# Designing a nanobody against the copper resistance protein CopC

How do you grip a surface that is already comfortable in water? This site on CopC, from Hyphomicrobiales, spreads across strands, loops and a bit of helix, mixing charged and polar side chains with a few oily ones. A binder has to make up for the water it displaces from each polar group.

The CopC sequence: MQRLLLIALAALTFTTAEATAHAHLKVSSPAAEATVPVAPTEVTITFTEALEGNLSRISIKDGAGTPVDGGDTHVVAGGDNKTLAVSVKGLAAGTYRVDWSAASVDTHKTTGSFQFTIKP

The starting nanobody: QVQLVETGGGLVQAGGSLRLSCAASGNISSFRSMGWYRQAPGKQRELVAAIYRNGRTNYADSVQGRFTISRDNAKNAVYLQMNSLTPEDTAVYFCNAVGEGPTVSEIPELYWGQGTQVTVSS

Residues are numbered sequentially along each chain, without an antibody numbering scheme. Every structure and binding effect described here is predicted by computation, not measured. Each design modifies the working design, meaning the best one so far.

1. What does Y52D do in the nanobody's CDR2 loop? It brings a large predicted loss. Tyr52 rests against the target's Asp72 and His74, whereas the variant has no reliable bound pose. Aspartate probably suffers both from lacking the ring and from placing a negative charge near Asp72.

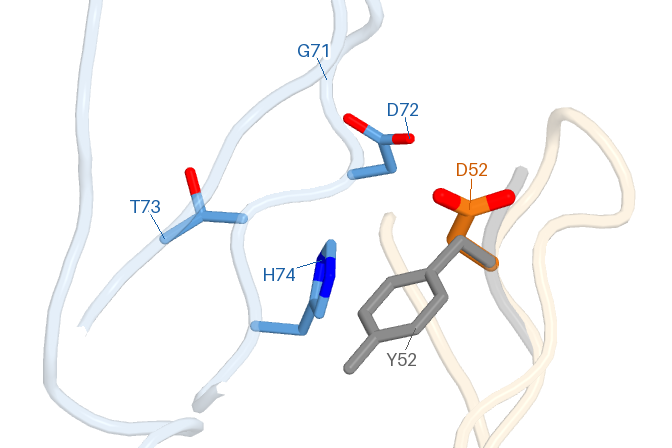
Y52D, laid onto the earlier design's pose, near target Gly71, Asp72, Thr73 and His74, with the old side chain gray, the new one orange and the target's residues blue. The close-ups each come from a single predicted structure, whose polar contacts are dashed; the text follows the consensus of the predictions, so the two can differ.

2. How does N96T, at the base of CDR3, fare? Predicted binding is essentially unchanged, and the working design keeps Asn96. The asparagine only grazes the target's Asn54 and threonine makes no lasting contact, so there seems to be little at stake.

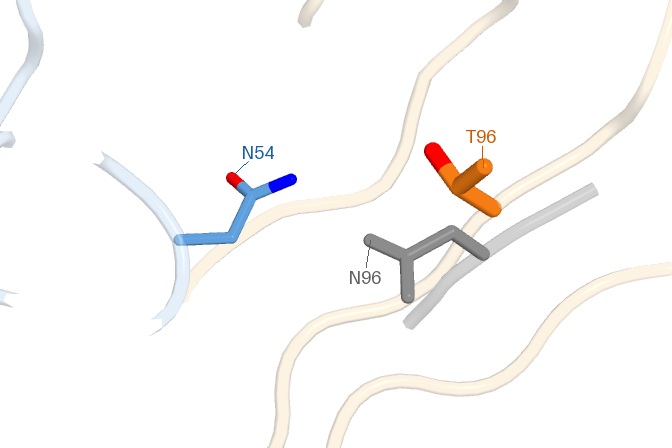
N96T beside target Asn54.

3. What about V104L, further along CDR3? The result is a predicted loss. Val104 sits against the target's Arg57, Ser59, Asp99, Trp100 and Ser101, with a backbone hydrogen bond to Ser101. Leucine gives up that bond and the Ser59 contact. The binder's Glu100 and Gly101 also lose contacts with Arg57, while its Arg32 ends up near that like charge. The longer side chain may push the loop out of place.

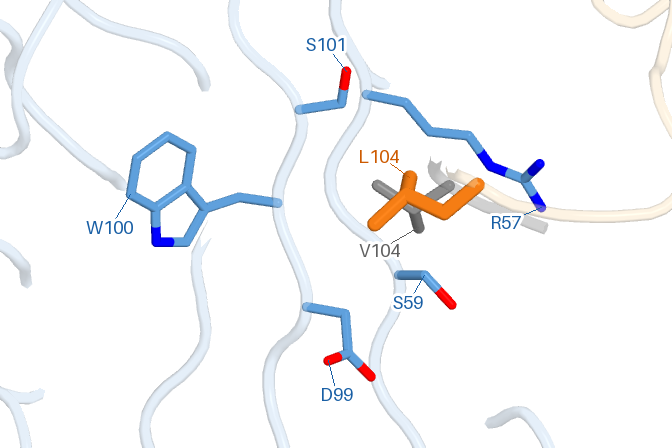
V104L among target Arg57, Ser59, Asp99, Trp100 and Ser101.

4. And L110M, near the end of CDR3? Here the predicted loss is large. Leu110 makes a hydrophobic contact with the target's Leu55, but with methionine the complex cannot be placed with confidence. Both side chains are oily, so leucine's branched shape may matter.

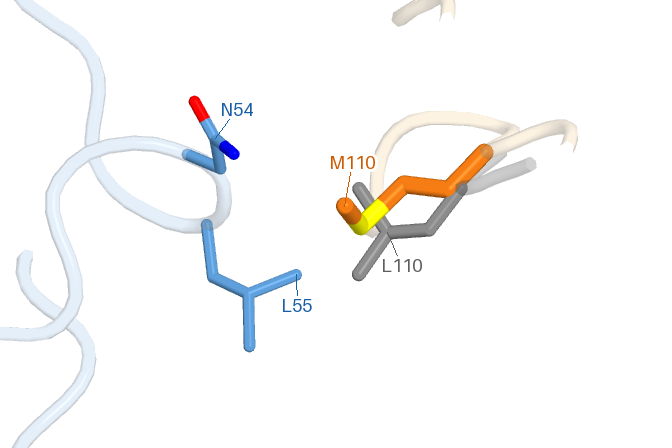
L110M next to target Asn54 and Leu55.

5. What happens with R32Y/L110R? The pair causes a large predicted loss and leaves no dependable pose. Arg32, in CDR1, had been hydrogen bonding to the backbone of the target's Gly53, Asn54 and Ser56, and Leu110 had been touching its Leu55. A charge is a poor partner for leucine, but this design cannot separate the two changes.

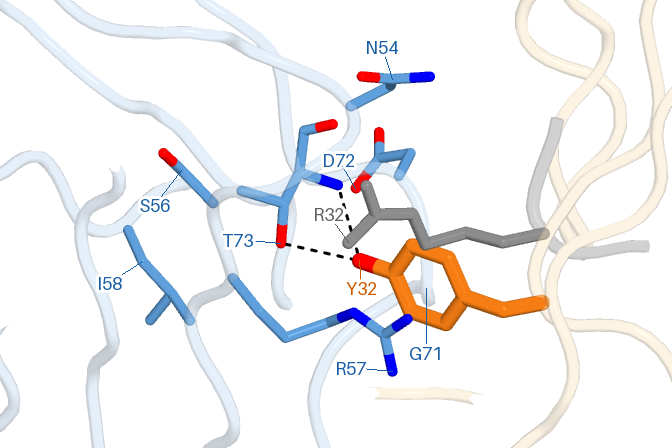
R32Y with target Asn54, Ser56, Arg57, Ile58, Gly71, Asp72 and Thr73.

6. Where does R56F, in CDR2, take us? To a predicted gain, so Phe56 enters the working design. Arg56 lay against the target's Asp72 and His74 and hydrogen bonded to the histidine. Phenylalanine keeps the packing without the bond, suggesting that a flat, stiff ring serves better here than a flexible charge. The binder's Arg32 also picks up contact with target Gly71, and its Asn96 bonds to target Asn54.

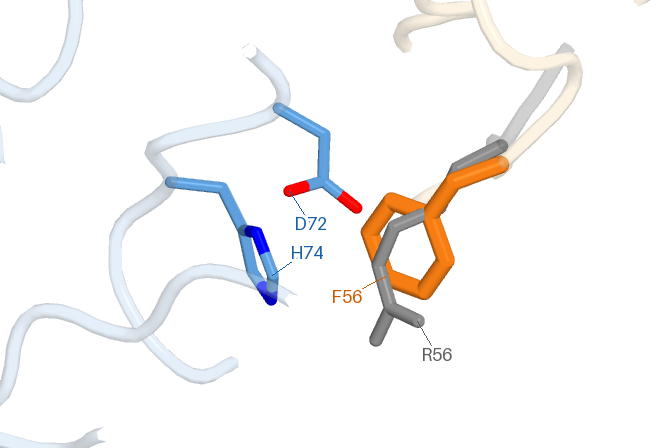
R56F beside target Asp72 and His74.

7. What comes of N54Y in the same loop? A predicted loss follows. The binder's Asn54 packs against the target's Asp72 and hydrogen bonds to Asp72, Ser87 and the Gly70 backbone, while tyrosine merely leans on Gly70. The binder's Arg32 also loses target Gly71. New backbone bonds from its Ser105 and Glu106 to target Lys109 apparently cannot replace the small amide's network.

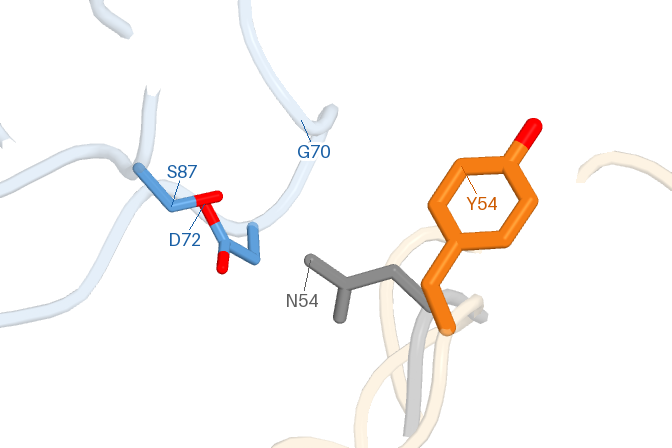
N54Y with target Gly70, Asp72 and Ser87.

8. How does the pair Y52L/L110A perform? It produces a large predicted loss, with no trustworthy pose. One change removes the ring from the target's Asp72 and His74, and the other shortens the side chain touching its Asn54 and Leu55. Either or both could be responsible.

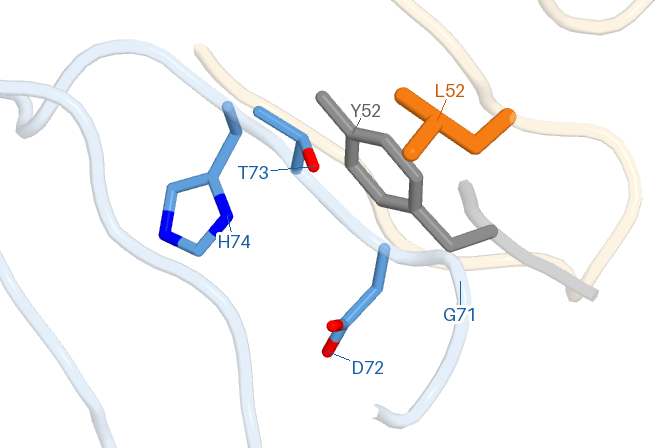
Y52L near target Gly71, Asp72, Thr73 and His74.

9. What is the effect of N96I/G101P in CDR3? It is a predicted gain, and both changes are carried forward. Ile96 only brushes the target's Asn54, where Asn96 had a hydrogen bond, and Pro101 retains glycine's backbone bond to target Arg57. The binder's Ser105 and Glu106 add backbone bonds to target Lys109, while its Arg32 and Leu110 shed some contacts. Proline may stiffen the loop usefully, but neither change can be credited alone.

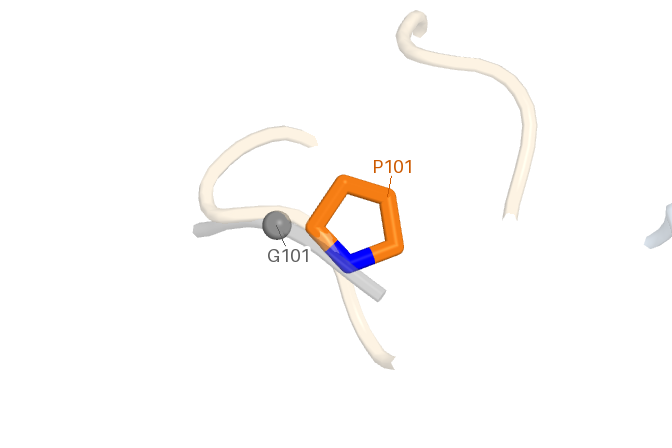
G101P, with no target residue close enough to be drawn.

10. What does S33Y do in CDR1? The outcome is a predicted loss. Ser33 has no stable contact with CopC, whereas tyrosine packs against the target's Asn54 and hydrogen bonds to it, and the binder's Leu110 regains that residue too. These added contacts do not explain the result.

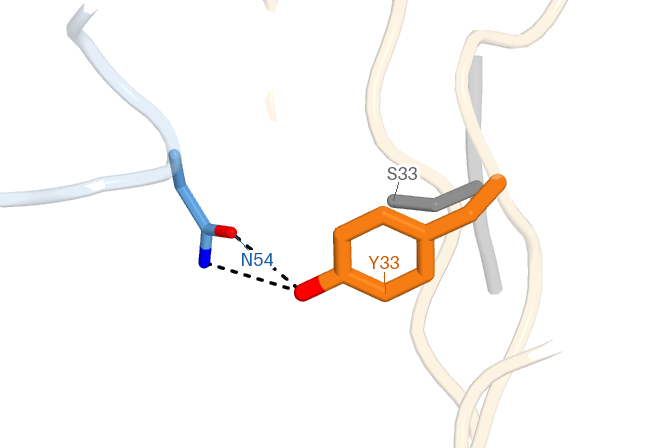
S33Y beside target Asn54.

11. How about V104Q? This too is a predicted loss. Valine's contacts with the target's Arg57, Ser59, Asp99, Trp100 and Ser101 all vanish. The binder's Glu100 and Pro101 lose contacts with target Arg57, and its Arg32 loses the bond to Gly53. Since leucine also fell short, this spot seems to prefer a compact hydrophobic group.

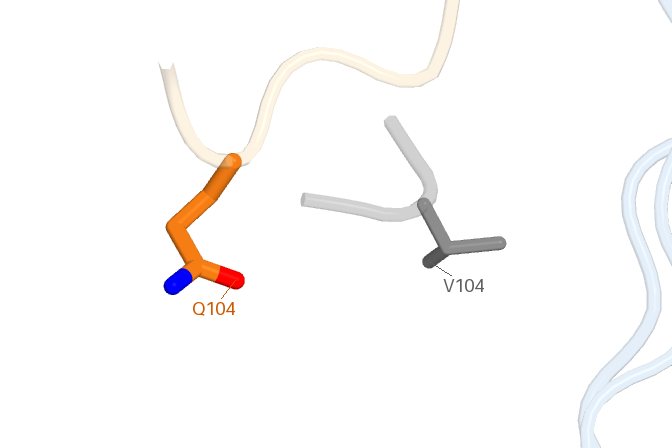
V104Q, with the old binder laid onto the new pose and no target residue close enough to be drawn.

12. What does R32Y do by itself? It delivers a predicted gain and joins the working design. Arginine's bonds to the backbone of the target's Gly53 and Ser56 give way to a ring packed against Arg57, Gly71, Asp72 and Thr73. Tyrosine also hydrogen bonds to the Asp72 and Thr73 backbone and the Thr73 side chain. This seems to outweigh the contacts that the binder's Glu100 and Pro101 lose with Arg57, including a salt bridge. It also points to L110R as the trouble in design 5, although the surrounding sequence has since changed.

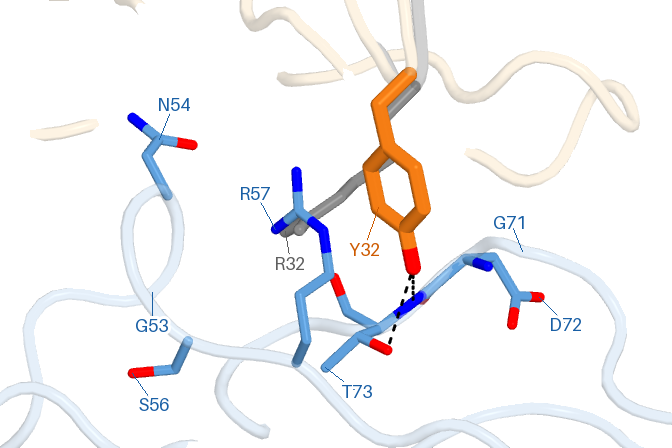
R32Y among target Gly53, Asn54, Ser56, Arg57, Gly71, Asp72 and Thr73.

13. What follows from L110S? A large predicted loss. Where leucine pressed against the target's Leu55, serine hardly reaches Leu55 or Asn54, and the binder's framework Tyr37 loses its hydrogen bond to that asparagine. A small polar group probably leaves the oily patch uncovered.

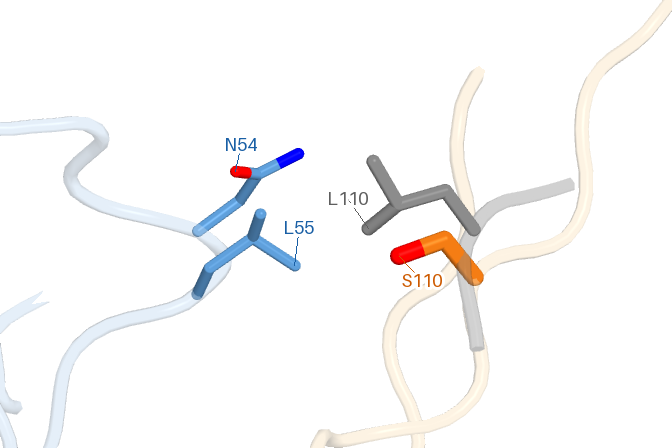
L110S next to target Asn54 and Leu55.

14. How does Y32K compare? It takes a large predicted loss. Tyrosine's packing and hydrogen bonds disappear, and lysine just skims the target's Gly53, Ser56, Gly71 and Thr73. The salt bridge from the binder's Glu100 to target Arg57 returns, as do contacts from its Pro101 and Val104, but they evidently do not make up for the ring.

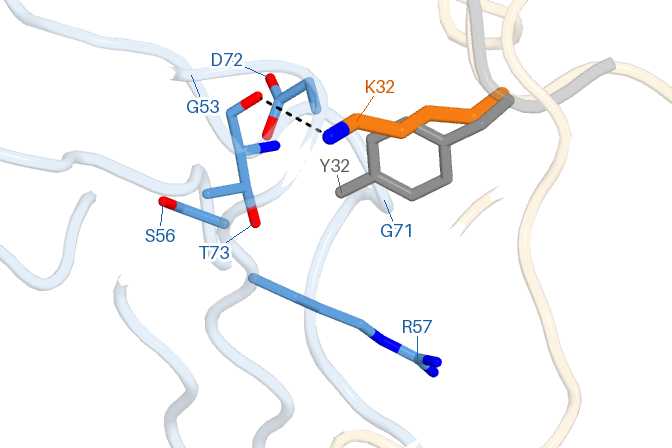
Y32K among target Gly53, Ser56, Arg57, Gly71, Asp72 and Thr73.

15. And V98T/L110S, both in CDR3? Together they give a large predicted loss. Val98 was packed against the target's Asn54, but threonine only grazes Asn54 and Arg57, and Ser110 scarcely meets target Leu55. L110S was already costly alone, so threonine's share is unknown.

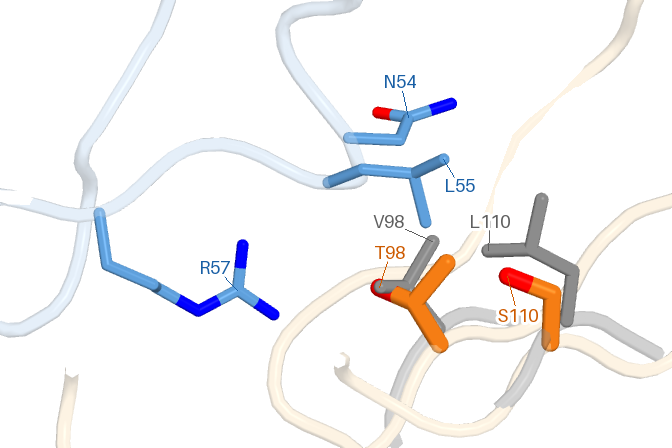
V98T/L110S with target Asn54, Leu55 and Arg57.

16. What about G99Q in that loop? The predicted loss is again large. The binder's Gly99 makes a backbone hydrogen bond to the target's Arg57, while glutamine holds no consistent contact. The loop may need glycine's small size or backbone freedom to make that approach.

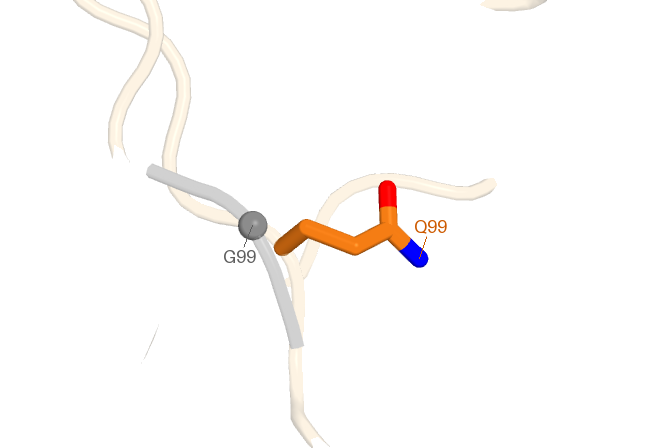
G99Q, with no target residue close enough to be drawn.

17. What happens next door with V98Q? It leads to a large predicted loss. Val98 fits against the target's Asn54, but glutamine yields no credible pose. A longer polar side chain may not fit the space, even with a polar neighbor available.

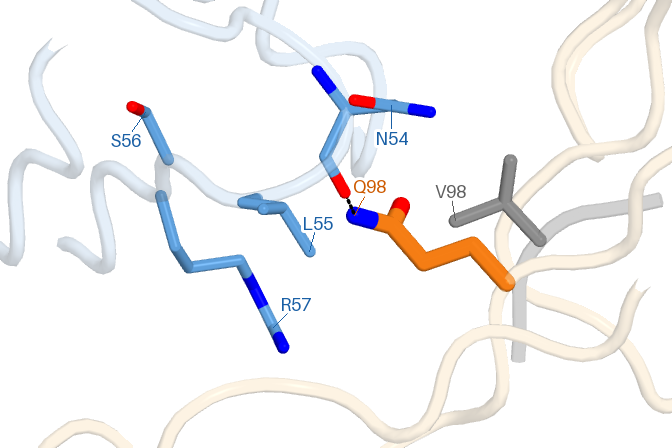
V98Q near target Asn54, Leu55, Ser56 and Arg57.

The best design overall is design 12, which carries R32Y/R56F/N96I/G101P. It has a confidently modelled interface and a large predicted gain over the start.

Its sequence: QVQLVETGGGLVQAGGSLRLSCAASGNISSFYSMGWYRQAPGKQRELVAAIYRNGFTNYADSVQGRFTISRDNAKNAVYLQMNSLTPEDTAVYFCIAVGEPPTVSEIPELYWGQGTQVTVSS

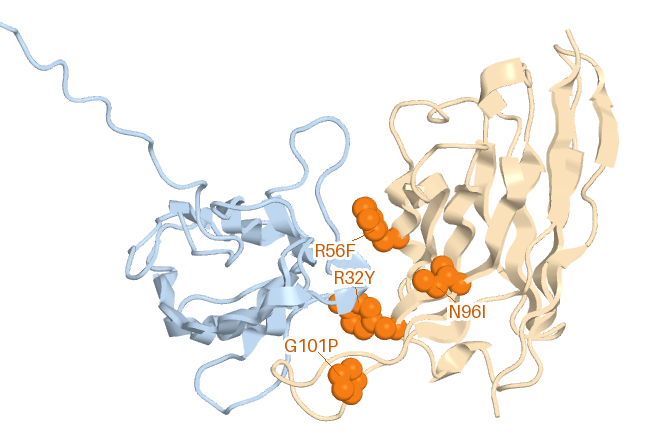
The final complex, with CopC pale blue, the nanobody pale orange and the side chains that differ from the start as orange spheres.

So what does CopC want from a binder? Around its loop from Gly70 to His74, the predictions favor aromatic rings at binder positions 32, 52 and 56: Tyr32 and Tyr52 both pack and hydrogen bond, while Phe56 supplies packing alone. Between them in sequence, the binder's Asn54 provides a small amide for the target's Gly70 and Asp72.

In CDR3, the predictions favor compact valines, with Val98 against target Asn54 and Val104 against the strands bearing Arg57 and Trp100. They strongly favor Leu110 against target Leu55, which the binder's Pro108 also touches. Gly99 offers its backbone to Arg57, and Ile96 and Pro101 are supported only as a pair.

The predictions argue against trading the rings for charges, putting tyrosine at binder positions 33 or 54, lengthening either valine, or replacing Gly99 or Leu110. On this largely polar surface, close fit appears to count for more than an extra hydrogen bond or salt bridge.